The starting design is a nanobody (VHH) modelled against a dehydrogenase E1 component domain-containing protein.

Target sequence: MTKEKLINFEKDIAKLFEQAKIPYPVHLSGGNEEQLIKIFKKIKKRDYIFSTHRSHYHYLLKGGNPERLKKMILEGKSMHVFNKKFNFLSSSIVAGTCSIAAGVALALKRKKTKRHVWCFIGDGAEDSGHFYEAVKYVNGHKLPCTFIIEDNNRSVETPKIARYGRAKVKWPGCVKRYRYNPTYPHVGIGKWVELCGKKVGGSSF

Starting design: QVQLVETGGGLVQPGGSLRLSCTASGFTIKGLPATWYRQAPGKQRELVAVIVEQMDIINYTDSVRGRFTISRDNTKNMVYLQMNSLKPEDTAVYYCNVLGVSSWGQGTQVTVSS

The predicted pose of the binder on its target:
Amino acid sequence: MTKEKLINFEKDIAKLFEQAKIPYPVHLSGGNEEQLIKIFKKIKKRDYIFSTHRSHYHYLLKGGNPERLKKMILEGKSMHVFNKKFNFLSSSIVAGTCSIAAGVALALKRKKTKRHVWCFIGDGAEDSGHFYEAVKYVNGHKLPCTFIIEDNNRSVETPKIARYGRAKVKWPGCVKRYRYNPTYPHVGIGKWVELCGKKVGGSSF
Amino acid sequence: QVQLVETGGGLVQPGGSLRLSCTASGFTIKGLPATWYRQAPGKQRELVAVIVEQMDIINYTDSVRGRFTISRDNTKNMVYLQMNSLKPEDTAVYYCNVLGVSSWGQGTQVTVSS
């Protein structure tokens, strides 16, 4: 899966959305192709992926079929994607996958497999109690799980004190972060839309 | 409206048993991963059990393994936690989570008196 193919896939979906062929909100990926291609070189076929509502690049880079993904998007199933054949699950629920990823990683450690769990989250979800609880459990039990924060660079980095009201928070080694400049708005209509109009858009959080 | 309601908690002596129920309303749980978490006073919420049928995974944190069993009944839209051989350190509020819900419920209190 190349950078060009990833970009072209999302352009095709954006075109279909603008033609009103997708009657559902769509969360397009963009601006993170290089970072994700690099990360997915470390991810083995047998590993587990827990993805977000913005899951198209994760699905494709894991080896998912582009035509099947497109079909799921057209059917409104793209925010909750499951594929048993390559151990992939996504959710639109903020940090909802974190607790599940920790449990799967525990199972993998007990089976003494070399499989790994990769749990992607948005930077908004890193303030979630679900994320904090999962990270503490994974780190304390040395589970085979890595959480990857996808930081979209839309906000000036806020000191941890301002967000948590007390002290700076440093994540343990099971948490990784990359930053990128998104090329699509947060939800797939390209602009802020009025609530009382016929279109609905804006943040899904 | 979409919600999860936990029930079945109570006061029990050490060595006793309880069965917790998690009732989902406003959505269907079939095919959705589920967990149980618990929070003891003054502590952070911790994982207890997980079920992900699509990945053939059922697992538990070390402190409850062999004593607790997570299960589900998709026809009743419920997730269960059977708790046997209860110990005072199991005292906590227990919360279920199913992937279709974005917030914790009220939980159900389990108290194991020494």

All structures and effects described here come from comparing computed predictions, not from measurement. Residues are numbered sequentially along each chain, not by an antibody scheme.

The nanobody engages the target with both its loops and its framework. Binder Pro33, Thr35, Tyr37, Val50, Ile57 and Asn59 line a helical stretch of the target from Ser99 to Arg110. In CDR2, Gln54 and Met55 reach the target's aromatic patch of Tyr48, Phe50 and Phe82, while in CDR3, Leu99 rests at the start of the helix. Other framework residues meet target His130, Glu133, Lys136 and Tyr137. Each trial mutates the best design so far, called the parent.

## Trial 1: P33V/T35L

In CDR1, Pro33 touches target Leu89 and Ile100, and Thr35 also touches Ile100. Comparing P33V/T35L with the parent gives a large predicted binding advantage to the parent, which is kept. The variant cannot be placed reliably, so its contacts are unknown. Leucine may crowd the helix, or losing proline may alter the loop.

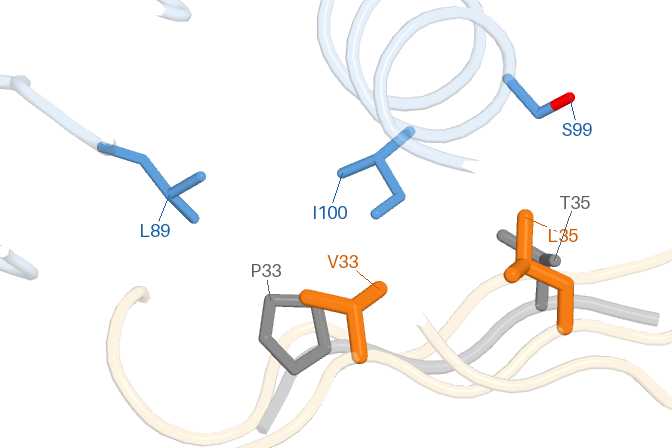
P33V/T35L near target Leu89, Ser99 and Ile100, with old side chains in gray, new ones in orange and target residues in blue. Dashes in these pictures mark polar contacts in a single prediction; some don't hold up in repeat predictions, and the text doesn't count them.

## Trial 2: P33W/I57M

Binder Pro33 lies against target Leu89 and Ile100, and CDR2 Ile57 against target Tyr48, Val104 and Ala107. Against the parent, P33W/I57M is predicted to lose heavily on binding. No dependable complex emerges. Tryptophan is plausibly too large for the space proline fills, although the methionine may contribute.

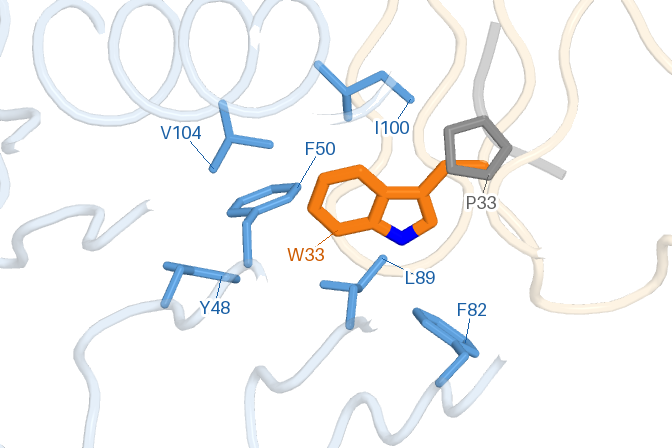
P33W among target Tyr48, Phe50, Phe82, Leu89, Ile100 and Val104.

## Trial 3: N59D/S103E

CDR2 Asn59 touches target Ala107 and hydrogen-bonds to Arg110, whereas CDR3 Ser103 has no consistent partner. The computed verdict on N59D/S103E is strongly stabilizing for binding, and the variant becomes the parent.

Asp59 stays against target Ala107 and forms a salt bridge with Arg110, which gives up its hydrogen bond to the backbone of binder Tyr60. Glu103 only grazes target His130. The new charge pair is the likelier cause, especially as the starting design places positively charged binder Arg65 near the same arginine, but neither mutation is tested alone.

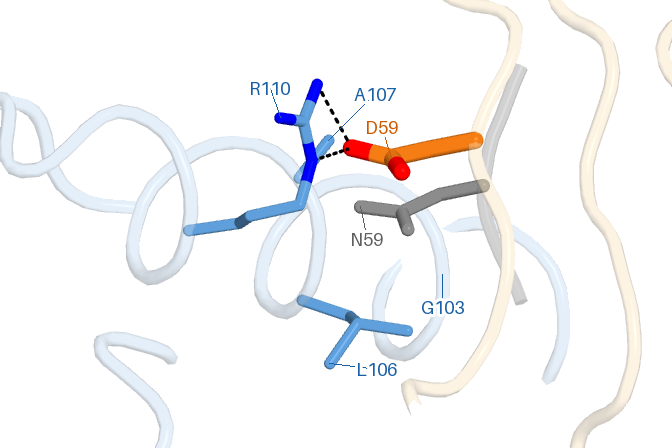
N59D beside target Gly103, Leu106, Ala107 and Arg110.

## Trial 4: D59N/S102G

Binder Asp59 pairs with target Arg110, and CDR3 Ser102 brushes target Ile93 and His130. Between D59N/S102G and the parent, the expected binding advantage goes to the parent. Asn59 hydrogen-bonds to Arg110 and the backbone bond from binder Tyr60 returns, while Gly102 keeps the serine's faint contacts. Neutral hydrogen bonds appear not to make up for the salt bridge, and glycine may also loosen the loop.

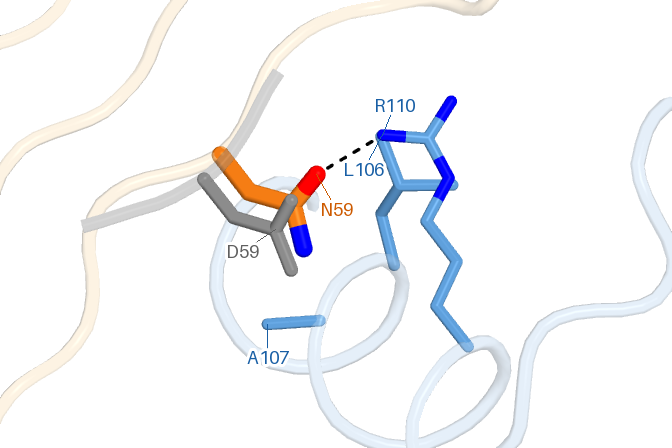
D59N beside target Leu106, Ala107 and Arg110.

## Trial 5: V50M/D59G

CDR2 Val50 sits over target Gly103, and binder Asp59 meets target Ala107 and Arg110. In the model, V50M/D59G loses to the parent on binding by a wide margin.

Met50 spreads across target Ile100, Gly103 and Val104, while Gly59 makes no lasting contact. The nanobody shifts, gaining some contacts but separating its Tyr37 from target Ser99. The longer side chain may displace the binder from the helix just as the salt bridge is removed.

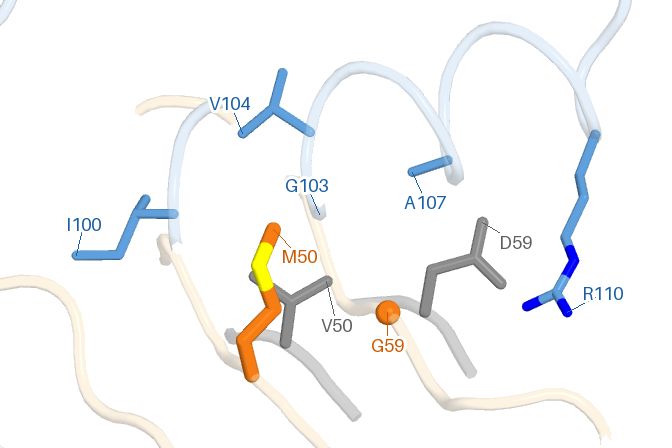
V50M/D59G along target Ile100, Gly103, Val104, Ala107 and Arg110.

## Trial 6: Q54T/D59L

Binder Gln54 lightly touches target Phe82 and Lys84, and binder Asp59 pairs with target Arg110. Q54T/D59L is predicted to be strongly destabilizing for binding. The variant's placement is uncertain, but leucine cannot complement the arginine's charge, which may account for much of the loss.

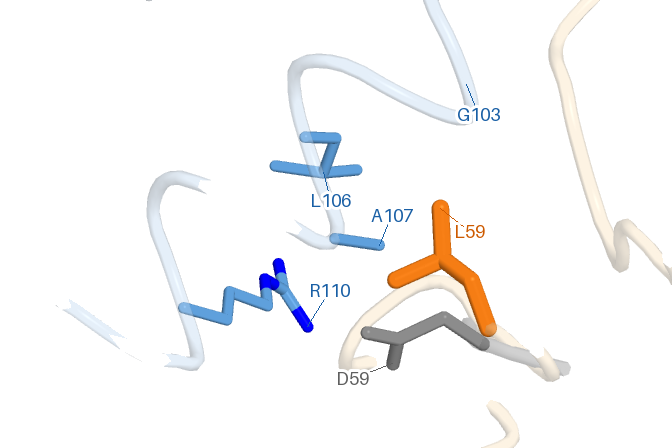
D59L near target Gly103, Leu106, Ala107 and Arg110.

## Trial 7: D56S/D59N

CDR2 Asp56 and Asp59 form salt bridges with target Lys84 and Arg110, respectively. For D56S/D59N versus the parent, predicted binding favors the parent. Ser56 has no regular partner, and Asn59 hydrogen-bonds to Arg110 while still touching Ala107. The loss of either charge pair, or both, could explain the result.

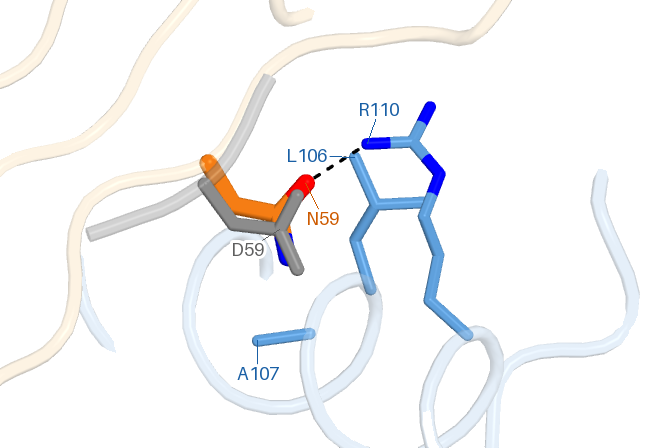
D59N with target Leu106, Ala107 and Arg110.

## Trial 8: G31D

CDR1 Gly31 makes only glancing contact with target Phe82. Against the parent, G31D is expected to win on binding, and it is carried forward.

Asp31 has no persistent target contact, so direct interactions do not explain the gain. Elsewhere, the backbones of binder Ser102 and Glu103 gain hydrogen bonds to target His130, while binder Pro33 and Leu99 lose contact with target Phe82. An indirect effect on loop shape or overall charge is possible.

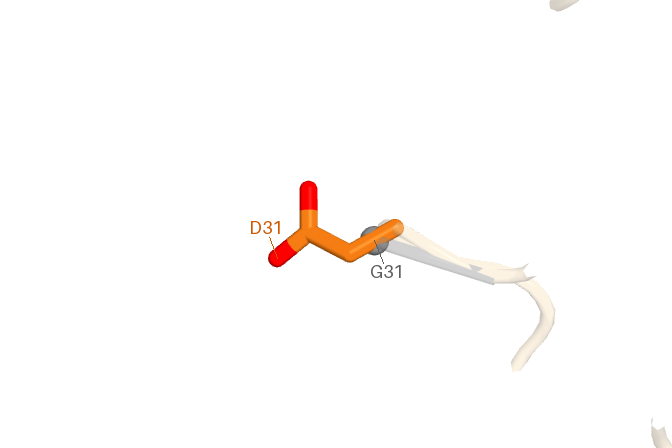
G31D, with no target residue close enough to be drawn.

## Trial 9: V50M/Q54V

Binder Val50 rests on target Gly103, and binder Gln54 on target Phe82. The modelled verdict on V50M/Q54V is strongly destabilizing for binding. Both new residues keep those partners, but binder Glu46, Leu47 and Leu99 lose contact with target Tyr137, Leu106 and Gly96, respectively. As in trial 5, methionine may disturb the fit along the helix, although the valine could share responsibility.

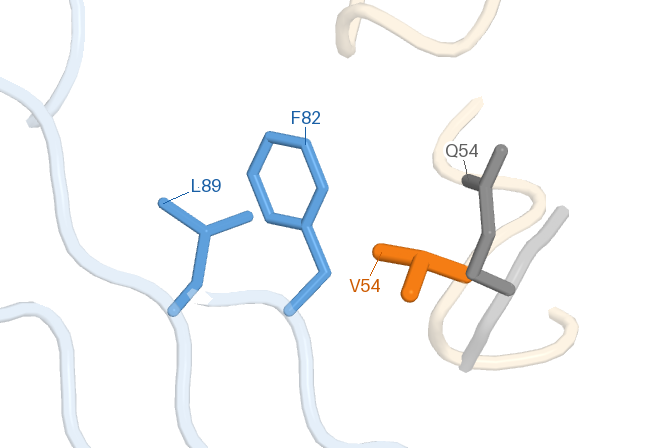
Q54V near target Phe82 and Leu89.

## Trial 10: T35H/S102V

Binder Thr35 touches target Ile100, and the backbone of binder Ser102 hydrogen-bonds to target His130. Set against T35H/S102V, the parent holds a large advantage in computed binding. The variant has no well-defined position on the target. Crowding at position 35 would agree with trial 1, but a branched valine could also distort CDR3.

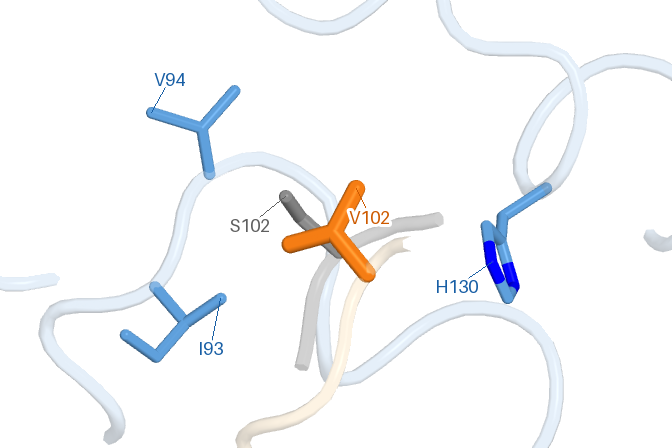
S102V near target Ile93, Val94 and His130.

## Trial 11: T35F

Here binder Thr35, which lies against target Ile100, is mutated alone. T35F is predicted to fall far behind the parent on binding. No reliable arrangement is found, so a change at this position is enough to disrupt the model. Leucine, histidine and phenylalanine are all larger than threonine, suggesting that there is little room beside the helix.

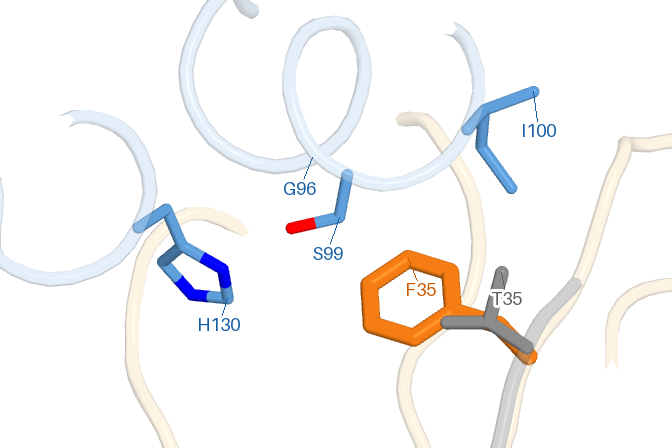
T35F among target Gly96, Ser99, Ile100 and His130.

## Trial 12: M55L/D59N

Binder Met55 contacts target Tyr48, Phe50 and Phe82, while binder Asp59 holds the salt bridge to target Arg110. The prediction for M55L/D59N is a large destabilization of binding. Leu55 keeps Tyr48 and Phe82 but no longer reaches Phe50, and Asn59 trades the salt bridge for a hydrogen bond. Poorer coverage of the aromatic patch may compound the loss of charge.

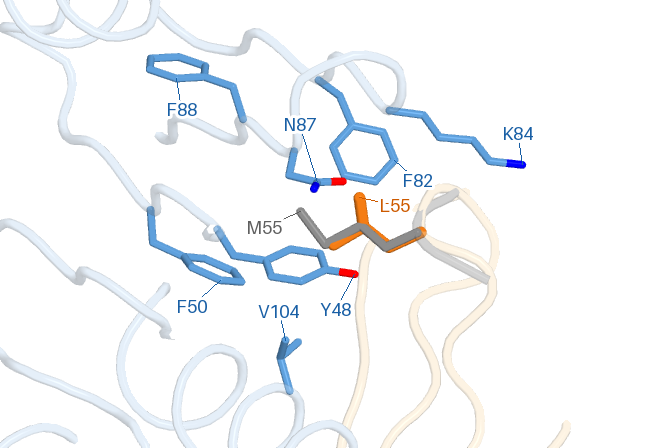
M55L near target Tyr48, Phe50, Phe82 and neighboring residues.

## Trial 13: D59N/S102G

The mutations of trial 4 recur in a parent carrying Asp31. Binder Asp59 pairs with target Arg110, and the backbone of binder Ser102 now bonds to target His130. The predicted binding advantage lies with the parent, this time by a large margin.

Gly102 preserves the backbone bond, but Asn59 forfeits the salt bridge and binder Leu99 loses target Gly96. The missing charge probably matters again, although the contacts do not clearly explain the larger penalty.

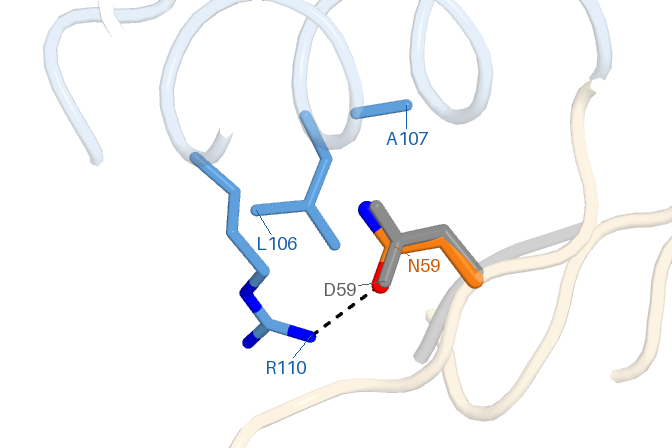
D59N next to target Leu106, Ala107 and Arg110.

## Trial 14: V50H/L99V

Binder Val50 covers target Gly103, and binder Leu99 nestles among target Leu89, Ser91, Gly96 and Thr97. Against the parent, V50H/L99V is expected to lose heavily on binding. The complex is too uncertain for contacts to be assigned. Histidine may be too bulky for the helix face, and valine too short to fill the leucine's site.

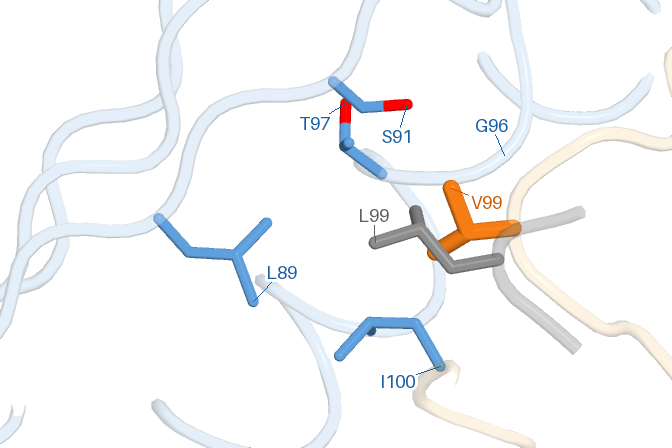
L99V among target Leu89, Ser91, Gly96, Thr97 and Ile100.

## Trial 15: Q54K/M55Y

Binder Gln54 touches target Phe82, and binder Met55 lies against target Tyr48, Phe50 and Phe82. The computed verdict on Q54K/M55Y is stabilizing for binding, and both mutations are retained.

Lys54 lies along target Phe82 and Lys84 and hydrogen-bonds to the Phe82 backbone. Tyr55 does not contact Phe50, but meets target Tyr48, Phe82, Lys84 and Asn87 and hydrogen-bonds to the Phe88 backbone. Binder Pro33 and Val52 also gain contact with target Phe82. Both new side chains combine a nonpolar body with a hydrogen-bonding tip, which plausibly suits an aromatic patch bordered by accessible backbone. Their separate contributions are unresolved.

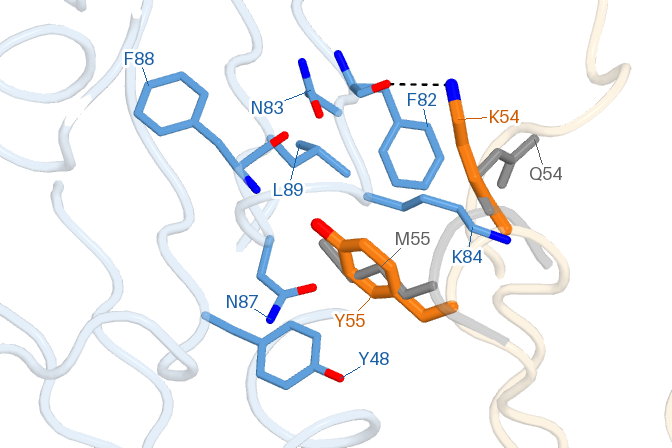
Q54K/M55Y near target Tyr48, Phe82, Lys84, Asn87 and Phe88.

## Trial 16: L99R

Binder Leu99 occupies the site formed by target Leu89, Ser91, Gly96 and Thr97. For L99R versus the parent, a large predicted binding advantage goes to the parent. The variant yields no trustworthy pose. This uncharged site probably offers arginine neither enough space nor a compensating charge.

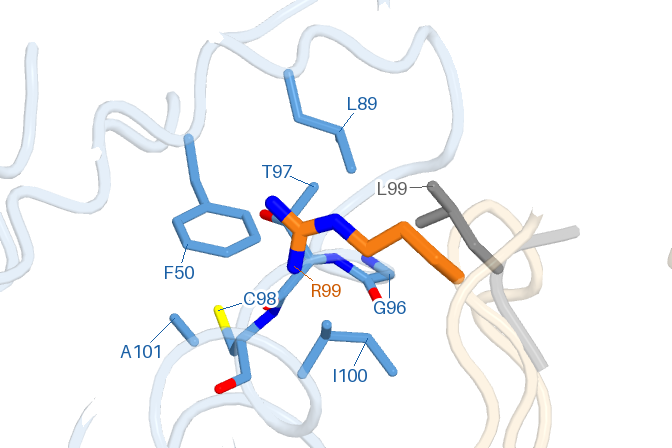
L99R laid onto the parent's pose, near target Phe50, Leu89, Gly96, Thr97 and Ile100.

## Final design and target preferences

The best design overall comes from trial 15 and carries G31D/Q54K/M55Y/N59D/S103E. Its interface is confidently modelled, and its predicted binding is far better than that of the starting design.

Final design: QVQLVETGGGLVQPGGSLRLSCTASGFTIKDLPATWYRQAPGKQRELVAVIVEKYDIIDYTDSVRGRFTISRDNTKNMVYLQMNSLKPEDTAVYYCNVLGVSEWGQGTQVTVSS

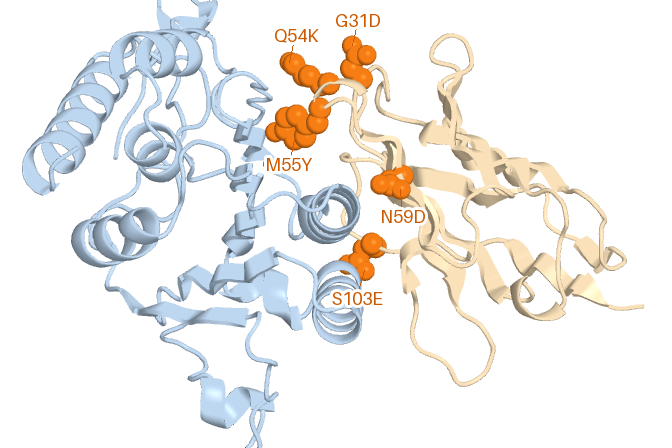
The whole final complex, with the target in pale blue, the binder in pale orange and side chains that differ from the start as orange spheres.

The predictions favor a close fit along the target helix, with compact binder residues Pro33 and Thr35 against target Ile100, binder Val50 over target Gly103, and a hydrophobic leucine at binder position 99. Framework Tyr37, Leu47 and Trp104 support this interface but are not varied.

On either side of that core, the models favor an aspartate at binder position 59 facing target Arg110, and the Lys54/Tyr55 pair covering the target's aromatic patch and bonding to its backbone. Binder Asp31 also helps, apparently indirectly, whereas the value of binder Glu103 is unresolved.

The clearest changes to avoid are a bulky ring at binder position 35 and arginine at 99, each of which sharply lowers predicted binding on its own. Enlarging binder residue 33 or 50, or removing the negative charge at 59, is also consistently disfavored, although that evidence comes only from paired mutations.